User: The target is a DUF1642 domain-containing protein from Salicibibacter.

Target sequence: MEIKKPVLTKEQAECLDYWGRWDRIKDEMVLQHLSKKWGSKEDKCLNDLSNKDFITAVYYGYEVEKTPEEAAKQYYDCLSNGQRFSVTKTLNILGIEVGGINKDVGE

Starting antibody Fv, numbered sequentially along each chain: VH: QVQLVQSGAEVRKPGASVKVSCKASGDTFSNYEISWVRQAPGQGLEWMGSIELMFGETAYAQKFQGRVTITADESTSTAYMELSSLRSEDTAIYYCARLASPFFKSSSWGKGTLVTVSS VL: DIQMTQSPSTLSASIGDRVTITCRASEGISSYLAWYQQKPGKAPKLLIYKASNLASGAPSRFSGSGSGTDFTLTISSLQPDDFATYYCQQDKRFPYTFGGGTKLEIK

Predicted complex (target, then binder):
Amino acid sequence: MEIKKPVLTKEQAECLDYWGRWDRIKDEMVLQHLSKKWGSKEDKCLNDLSNKDFITAVYYGYEVEKTPEEAAKQYYDCLSNGQRFSVTKTLNILGIEVGGINKDVGE
Amino acid sequence: QVQLVQSGAEVRKPGASVKVSCKASGDTFSNYEISWVRQAPGQGLEWMGSIELMFGETAYAQKFQGRVTITADESTSTAYMELSSLRSEDTAIYYCARLASPFFKSSSWGKGTLVTVSS
Amino acid sequence: DIQMTQSPSTLSASIGDRVTITCRASEGISSYLAWYQQKPGKAPKLLIYKASNLASGAPSRFSGSGSGTDFTLTISSLQPDDFATYYCQQDKRFPYTFGGGTKLEIK
């Protein structure tokens, strides 16, 4: 049975990325979410997650919300060279710049 | 805002131990990470280890593993760093700090504790 | 361990100059990079977090850029108060590591 990963905000993902660097606290994090909730200005965003979504994110992983530009780049990266050329040309015609497609990514 | 107040300067002989305290005030202590960073005279900054204060987990630099113990007392909002088997090259200023990250978005540093190790 | 290589180790500059200091990580650290300023006899002070975010209380002439492995701290117009040593620090994963520092001196 495949577990559906929740989609987190970027702020929520940064929270879980921080706590994930510590090895042995996953169970403690779940206990905190279930009983005490998160009280700091850094952690409060986690309170918007349901218990199911929080537990799933901690043990099974999560996806992070994407901007339209990030979603376009992800799609572009899966394309053939011919398809990539068409996307780039379309963006240029529309005057839309997307980093990693038709706009140089900073060095 | 957290303020970090460190204990005073220490002098030790080689082979001894030293324990430096770092008292935090301001925000809730249990939601903080306290790091210990040292700086030998004329040298750069060197991370020794950290403790996260919500669940009590620690991480240490491998160089200090086995010689450093970082603890906290939530009831007094105080973190401690104990360094054992001191050598002359351990002479340094020892800072406690909450280091910045995408998560914390700010930083606070104690004023430092000079530890001098001399024969 | 992630090594942080700062350059230059010493930089001489005049008031009003545009100054850049670079930091290179031995592996990708996304934007998990902070810049600290330290004056003799004082604790370090945060200037930049998350590679490019100006810390509260830091002068607006400071800016940070980069992601991945290559990062830059820029001072747009050097002031007398800016003569100090600058350190980058990665907070991607343990062990946290600092660059070797860049001492900025008056020419």

All structures and effects here are computed, and none has been confirmed by experiment.

What happens with heavy-chain N31T and E57W?

Reply: Predicted binding is reduced. Heavy-chain N31 only grazes target S40, so T31 gives up little. At 57, tryptophan trades a salt bridge with target R24 for packing against W19 and E28 and a hydrogen bond to E28. Meanwhile, heavy-chain F55 loses target I25, M29 and W38, suggesting that the bulky ring crowds its neighbor.

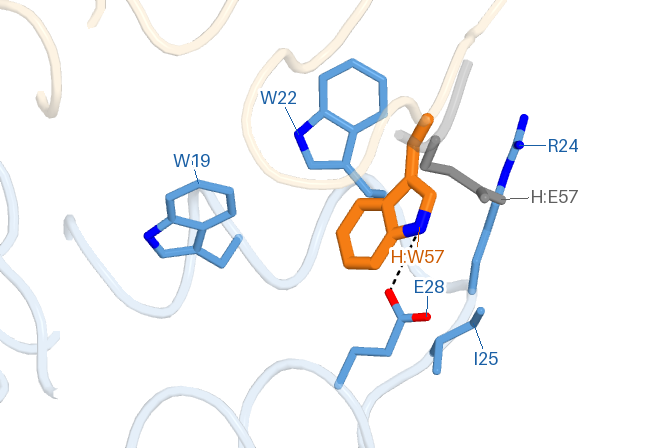
Heavy-chain E57W beside target W19, W22, R24, I25 and E28, with the old side chain gray, the new one orange and target residues blue. Here and below, any dashes link polar atoms that lie close in one sampled model; some don't hold up in repeat predictions, and the text doesn't count them.

User: What about heavy-chain E33N with light-chain Y32N?

Reply: This mutant also has reduced predicted binding. In the parent, heavy-chain E33 hydrogen-bonds to target Y18 and rests against W22, while light-chain Y32 hydrogen-bonds to target D17. The shorter asparagines might not reach those partners, but the mutant's placement is too uncertain to tell.

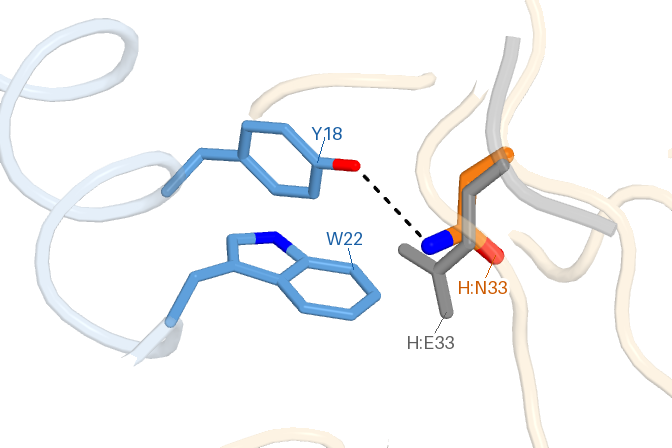
Heavy-chain E33N with target Y18 and W22.

User: And heavy-chain F55M with light-chain Y96W?

Reply: Predicted binding is reduced, and no reliable bound arrangement emerges. Heavy-chain F55 normally lies against target W19, I25, E28, M29, Q32 and W38, a largely hydrophobic patch that a flexible methionine may fill less well. Light-chain Y96W also removes the hydroxyl that can bond to target R21, so either mutation could be responsible.

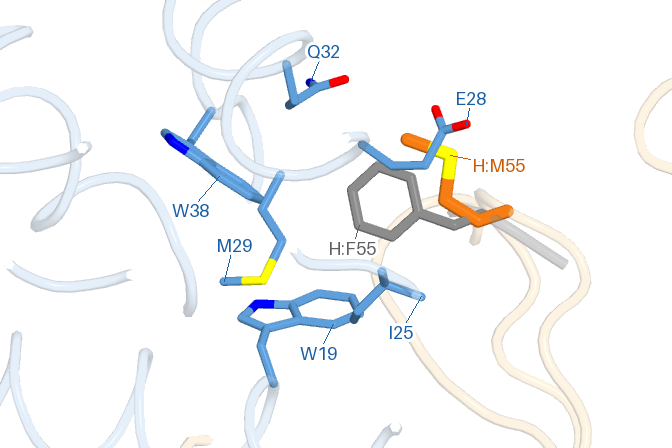
Heavy-chain F55M, laid onto the parent's pose, among target W19, I25, E28, M29, Q32 and W38.

User: How does heavy-chain F104V with light-chain D91Y fare?

Reply: It improves predicted binding and becomes the parent. Heavy-chain V104 gives up the phenylalanine's contact with target Y18, while heavy-chain P102 now settles against target Y18 and R21. Perhaps the smaller side chain lets CDR-H3 sit closer. Light-chain 91 keeps its hydrogen bond to target R21, which uses the binder's backbone. Neither mutation can take sole credit.

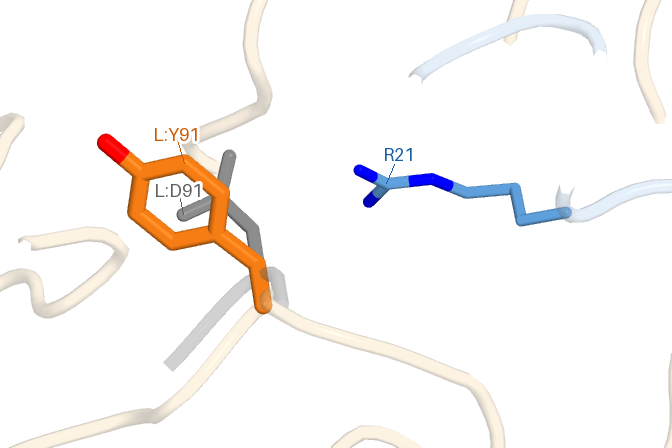
Light-chain D91Y next to target R21.

User: What do heavy-chain F55S and E57K do?

Reply: Predicted binding is sharply reduced, with no dependable placement on the target. Serine removes the ring that covers the patch around target W19 and W38. Lysine reverses the charge at a position touching target W22 and I25, close to the positive R24. Both are plausible causes.

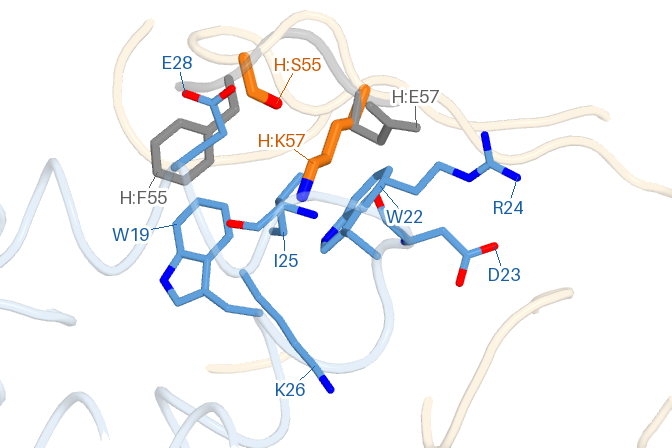
Heavy-chain F55S and E57K, laid onto the parent's pose, with target W19, W22, D23, R24, I25, K26 and E28.

User: What about heavy-chain P102Y and F103H?

Reply: Predicted binding is improved, so both are carried forward. Compared with proline, heavy-chain Y102 keeps target E14 and Y18, lets go of R21, adds C15 and E42, and hydrogen-bonds to the E42 backbone. Heavy-chain H103 retains target Y18, W19 and E42, loses C15 and gains a hydrogen bond to D43. Rings that can donate hydrogen bonds seem to suit this mixed aromatic and acidic surface.

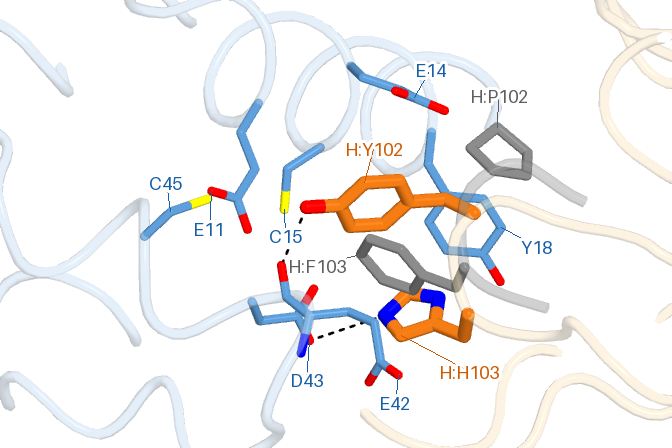
Heavy-chain P102Y and F103H with target E11, E14, C15, Y18, E42, D43 and C45.

User: And heavy-chain E57D and Y102M with light-chain F94L?

Reply: Together they reduce predicted binding. Heavy-chain D57 keeps the salt bridge to target R24 and adds a bond to its backbone, though it leaves D23. Heavy-chain M102 touches the same residues as tyrosine but lacks the bond to target E42. Light-chain L94 still meets target R21 and W22. Losing two aromatic faces may matter, but the contacts single out no cause.

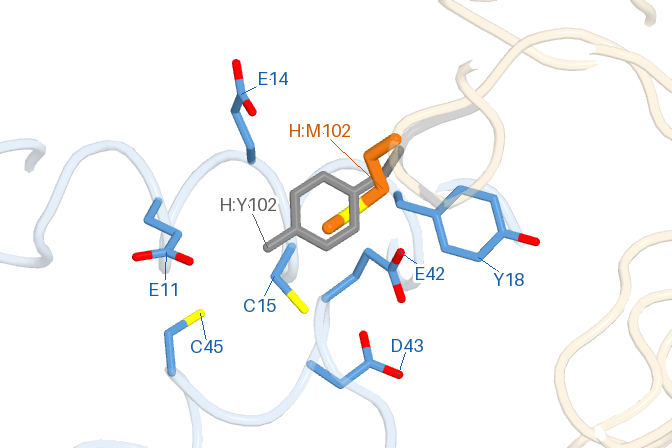
Heavy-chain Y102M with target E11, E14, C15, Y18, E42, D43 and C45.

User: What comes of heavy-chain M54L and E57A with light-chain Y32K?

Reply: Predicted binding is improved, making this the new parent. Heavy-chain L54 keeps target W19 but drops Q32 and W38. Heavy-chain A57 touches only target W22, so the R24 salt bridge is evidently dispensable. Light-chain K32 replaces tyrosine's E14 contact and D17 hydrogen bond on the target with a salt bridge to D17, despite the like charge of R21 nearby. Light-chain Y96 also regains its bond to target R21. These polar gains may outweigh the lost packing.

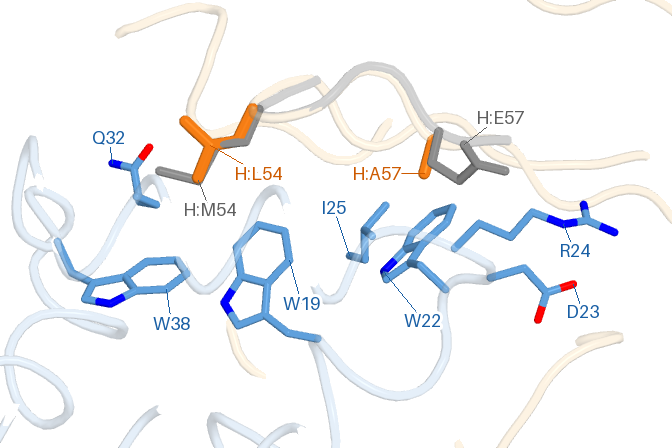
Heavy-chain M54L and E57A with target W19, W22, D23, R24, I25, Q32 and W38.

User: What about heavy-chain Y102W with light-chain Y91K?

Reply: Predicted binding is essentially unchanged, and the parent stays. Heavy-chain W102 leaves target Y18 and E42 for E11, keeps E14 and C15, and bonds to the E14 backbone. Heavy-chain H103 loses target W19 and D43, losses the new contacts may offset. Light-chain K91 preserves the backbone bond to target R21.

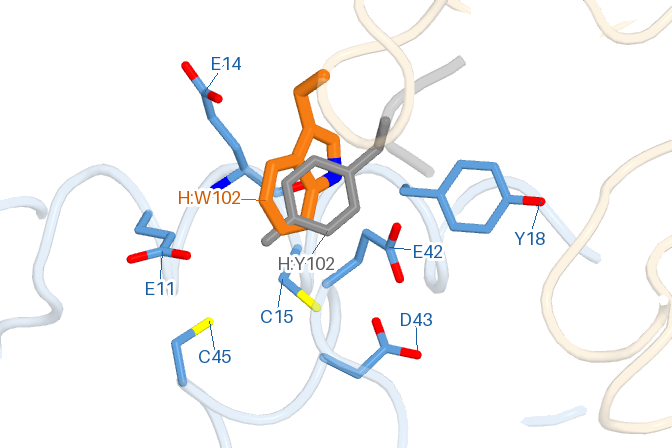
Heavy-chain Y102W with target E11, E14, C15, Y18, E42, D43 and C45.

User: And heavy-chain L54I, A57F and H103N?

Reply: The result is a large reduction in predicted binding. Heavy-chain I54 still touches target W19. Heavy-chain F57 adds target R24, I25 and E28, but heavy-chain F55 loses M29 and heavy-chain S50 loses W22, again suggesting crowding. Heavy-chain N103 merely brushes target E42, abandoning Y18, W19 and D43. Heavy-chain Y102 picks up a bond to target D43, apparently too little to compensate.

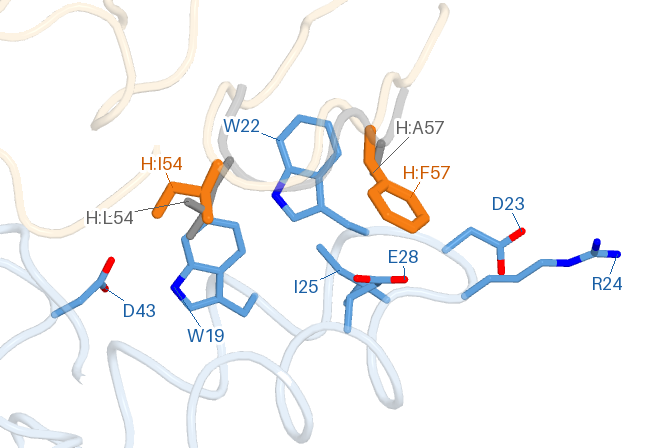
Heavy-chain L54I and A57F with target W19, W22, D23, R24, I25, E28 and D43.

User: How about heavy-chain E33L, I51F and H103Y?

Reply: Predicted binding is greatly reduced, and the mutant cannot be placed with confidence. Leucine cannot make heavy-chain E33's hydrogen bond to target Y18. Heavy-chain I51 hardly reaches target W22, so phenylalanine there might instead disturb the antibody's own packing. Tyrosine may fit poorly where heavy-chain H103 bonds to target D43. These possibilities cannot be separated.

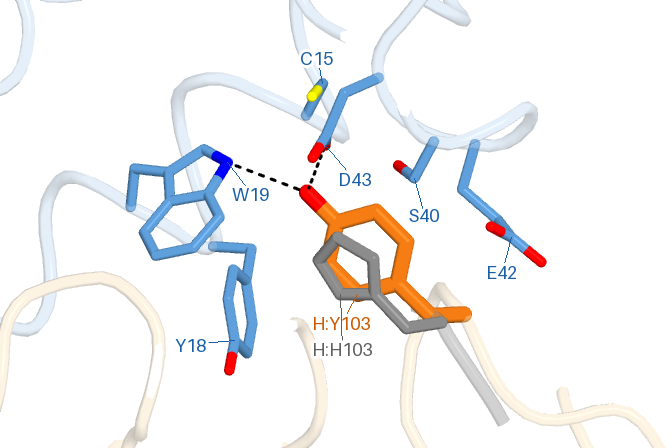
Heavy-chain H103Y with target C15, Y18, W19, S40, E42 and D43.

User: What happens with heavy-chain E33D and I51L?

Reply: These conservative mutations leave predicted binding about the same, and neither is kept. Heavy-chain D33 preserves the hydrogen bond to target Y18 and the packing against Y18 and W22, so a shorter acid seems sufficient. Heavy-chain L51, like isoleucine, only skims target W22.

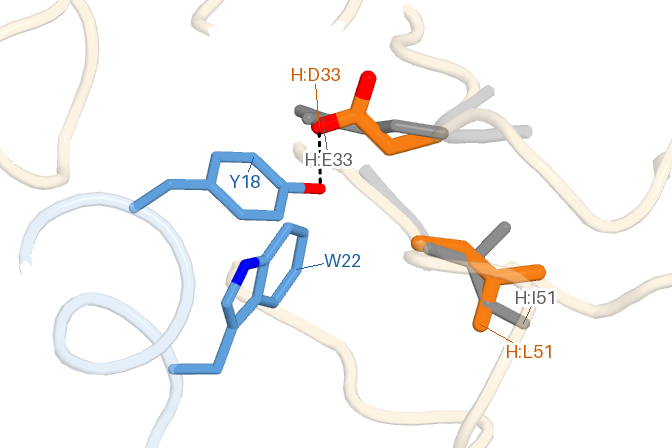
Heavy-chain E33D and I51L with target Y18 and W22.

User: And heavy-chain L54I, F55R and T58S?

Reply: Predicted binding is strongly reduced. Heavy-chain I54 keeps target W19, and heavy-chain 58 remains marginal to target W22. The clearest change is heavy-chain R55, which keeps target I25 and E28 and hydrogen-bonds to Q32 but loses W19, M29 and W38. A charged side chain probably cannot replace the ring on this hydrophobic patch.

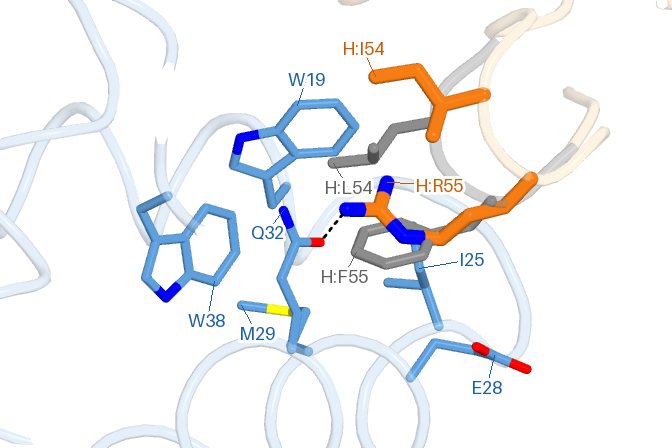
Heavy-chain L54I and F55R with target W19, I25, E28, M29, Q32 and W38.

User: What do heavy-chain E33Y and A57D do?

Reply: They reduce predicted binding substantially. Heavy-chain Y33 loses the hydrogen bond to target Y18 and scarcely contacts Y18 or W22, while heavy-chain S50 loses W22. Heavy-chain E52 takes over bonding to target Y18, and heavy-chain D57 adds target R24 and I25, with bonds to the D23 and R24 backbone. Those gains apparently cannot offset the disruption around heavy-chain 33, though D57 may itself contribute.

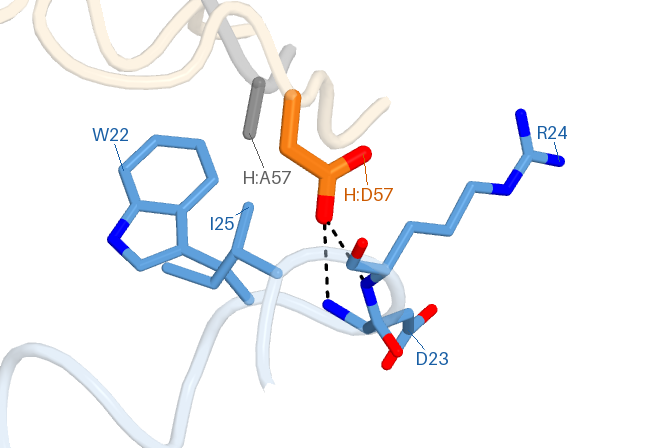
Heavy-chain A57D with target W22, D23, R24 and I25.

User: What about heavy-chain Y102P with light-chain Y91D?

Reply: Predicted binding is roughly unchanged, so the parent stands. Both mutations restore starting residues. Heavy-chain P102 touches only target E14, and heavy-chain H103 trades target W19 and D43 for C15. Heavy-chain S50 loses target W22, but a new salt bridge from heavy-chain R98 to target E42 may compensate. Light-chain D91 keeps the backbone bond to target R21. The two tyrosines therefore look dispensable as a pair here.

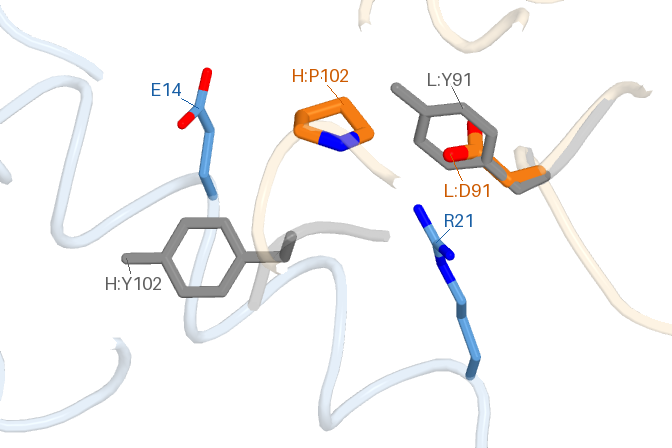
Heavy-chain Y102P and light-chain Y91D with target E14 and R21, the parent laid onto the mutant's pose.

User: Which design comes out best, and what does this target want?

Reply: The best carries heavy-chain M54L, E57A, P102Y, F103H and F104V with light-chain Y32K and D91Y. Its predicted binding is greatly improved over the start, and its modelled interface is moderately confident.

Final sequence: VH: QVQLVQSGAEVRKPGASVKVSCKASGDTFSNYEISWVRQAPGQGLEWMGSIELLFGATAYAQKFQGRVTITADESTSTAYMELSSLRSEDTAIYYCARLASYHVKSSSWGKGTLVTVSS VL: DIQMTQSPSTLSASIGDRVTITCRASEGISSKLAWYQQKPGKAPKLLIYKASNLASGAPSRFSGSGSGTDFTLTISSLQPDDFATYYCQQYKRFPYTFGGGTKLEIK

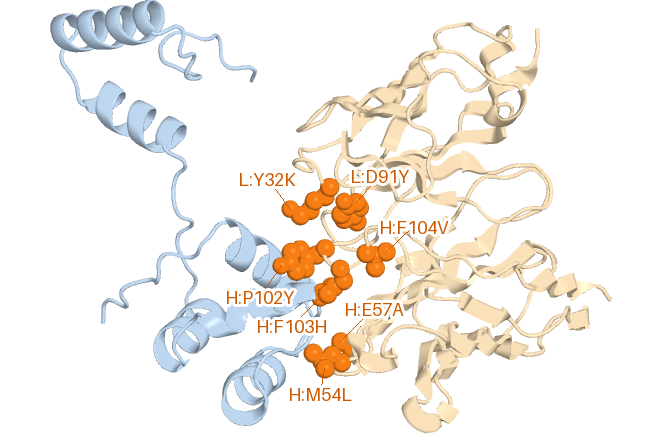
The final complex, with the target pale blue, the binder pale orange and side chains that differ from the start as orange spheres.

The predictions favor covering target Y18, W19 and W22 while pairing with the polar residues around them. On the heavy chain, that means an acid at 33 for target Y18, phenylalanine at 55 for the W19, M29 and W38 patch, and histidine at 103 between target Y18, W19 and D43. Alanine at heavy-chain 57 and valine at 104 may help by leaving room, while 102 accommodates proline, tyrosine or tryptophan.

On the light chain, the favored design sets K32 against target D17, F94 against target R21 and W22, and Y96 against target R21. Light-chain 91 bonds through its backbone and tolerates varied side chains.

Every mutation came with others, so individual preferences remain inferences. With that caveat, the predictions disfavor removing the acid at heavy-chain 33, replacing F55, putting bulky rings at 57, or changing H103 to asparagine or tyrosine.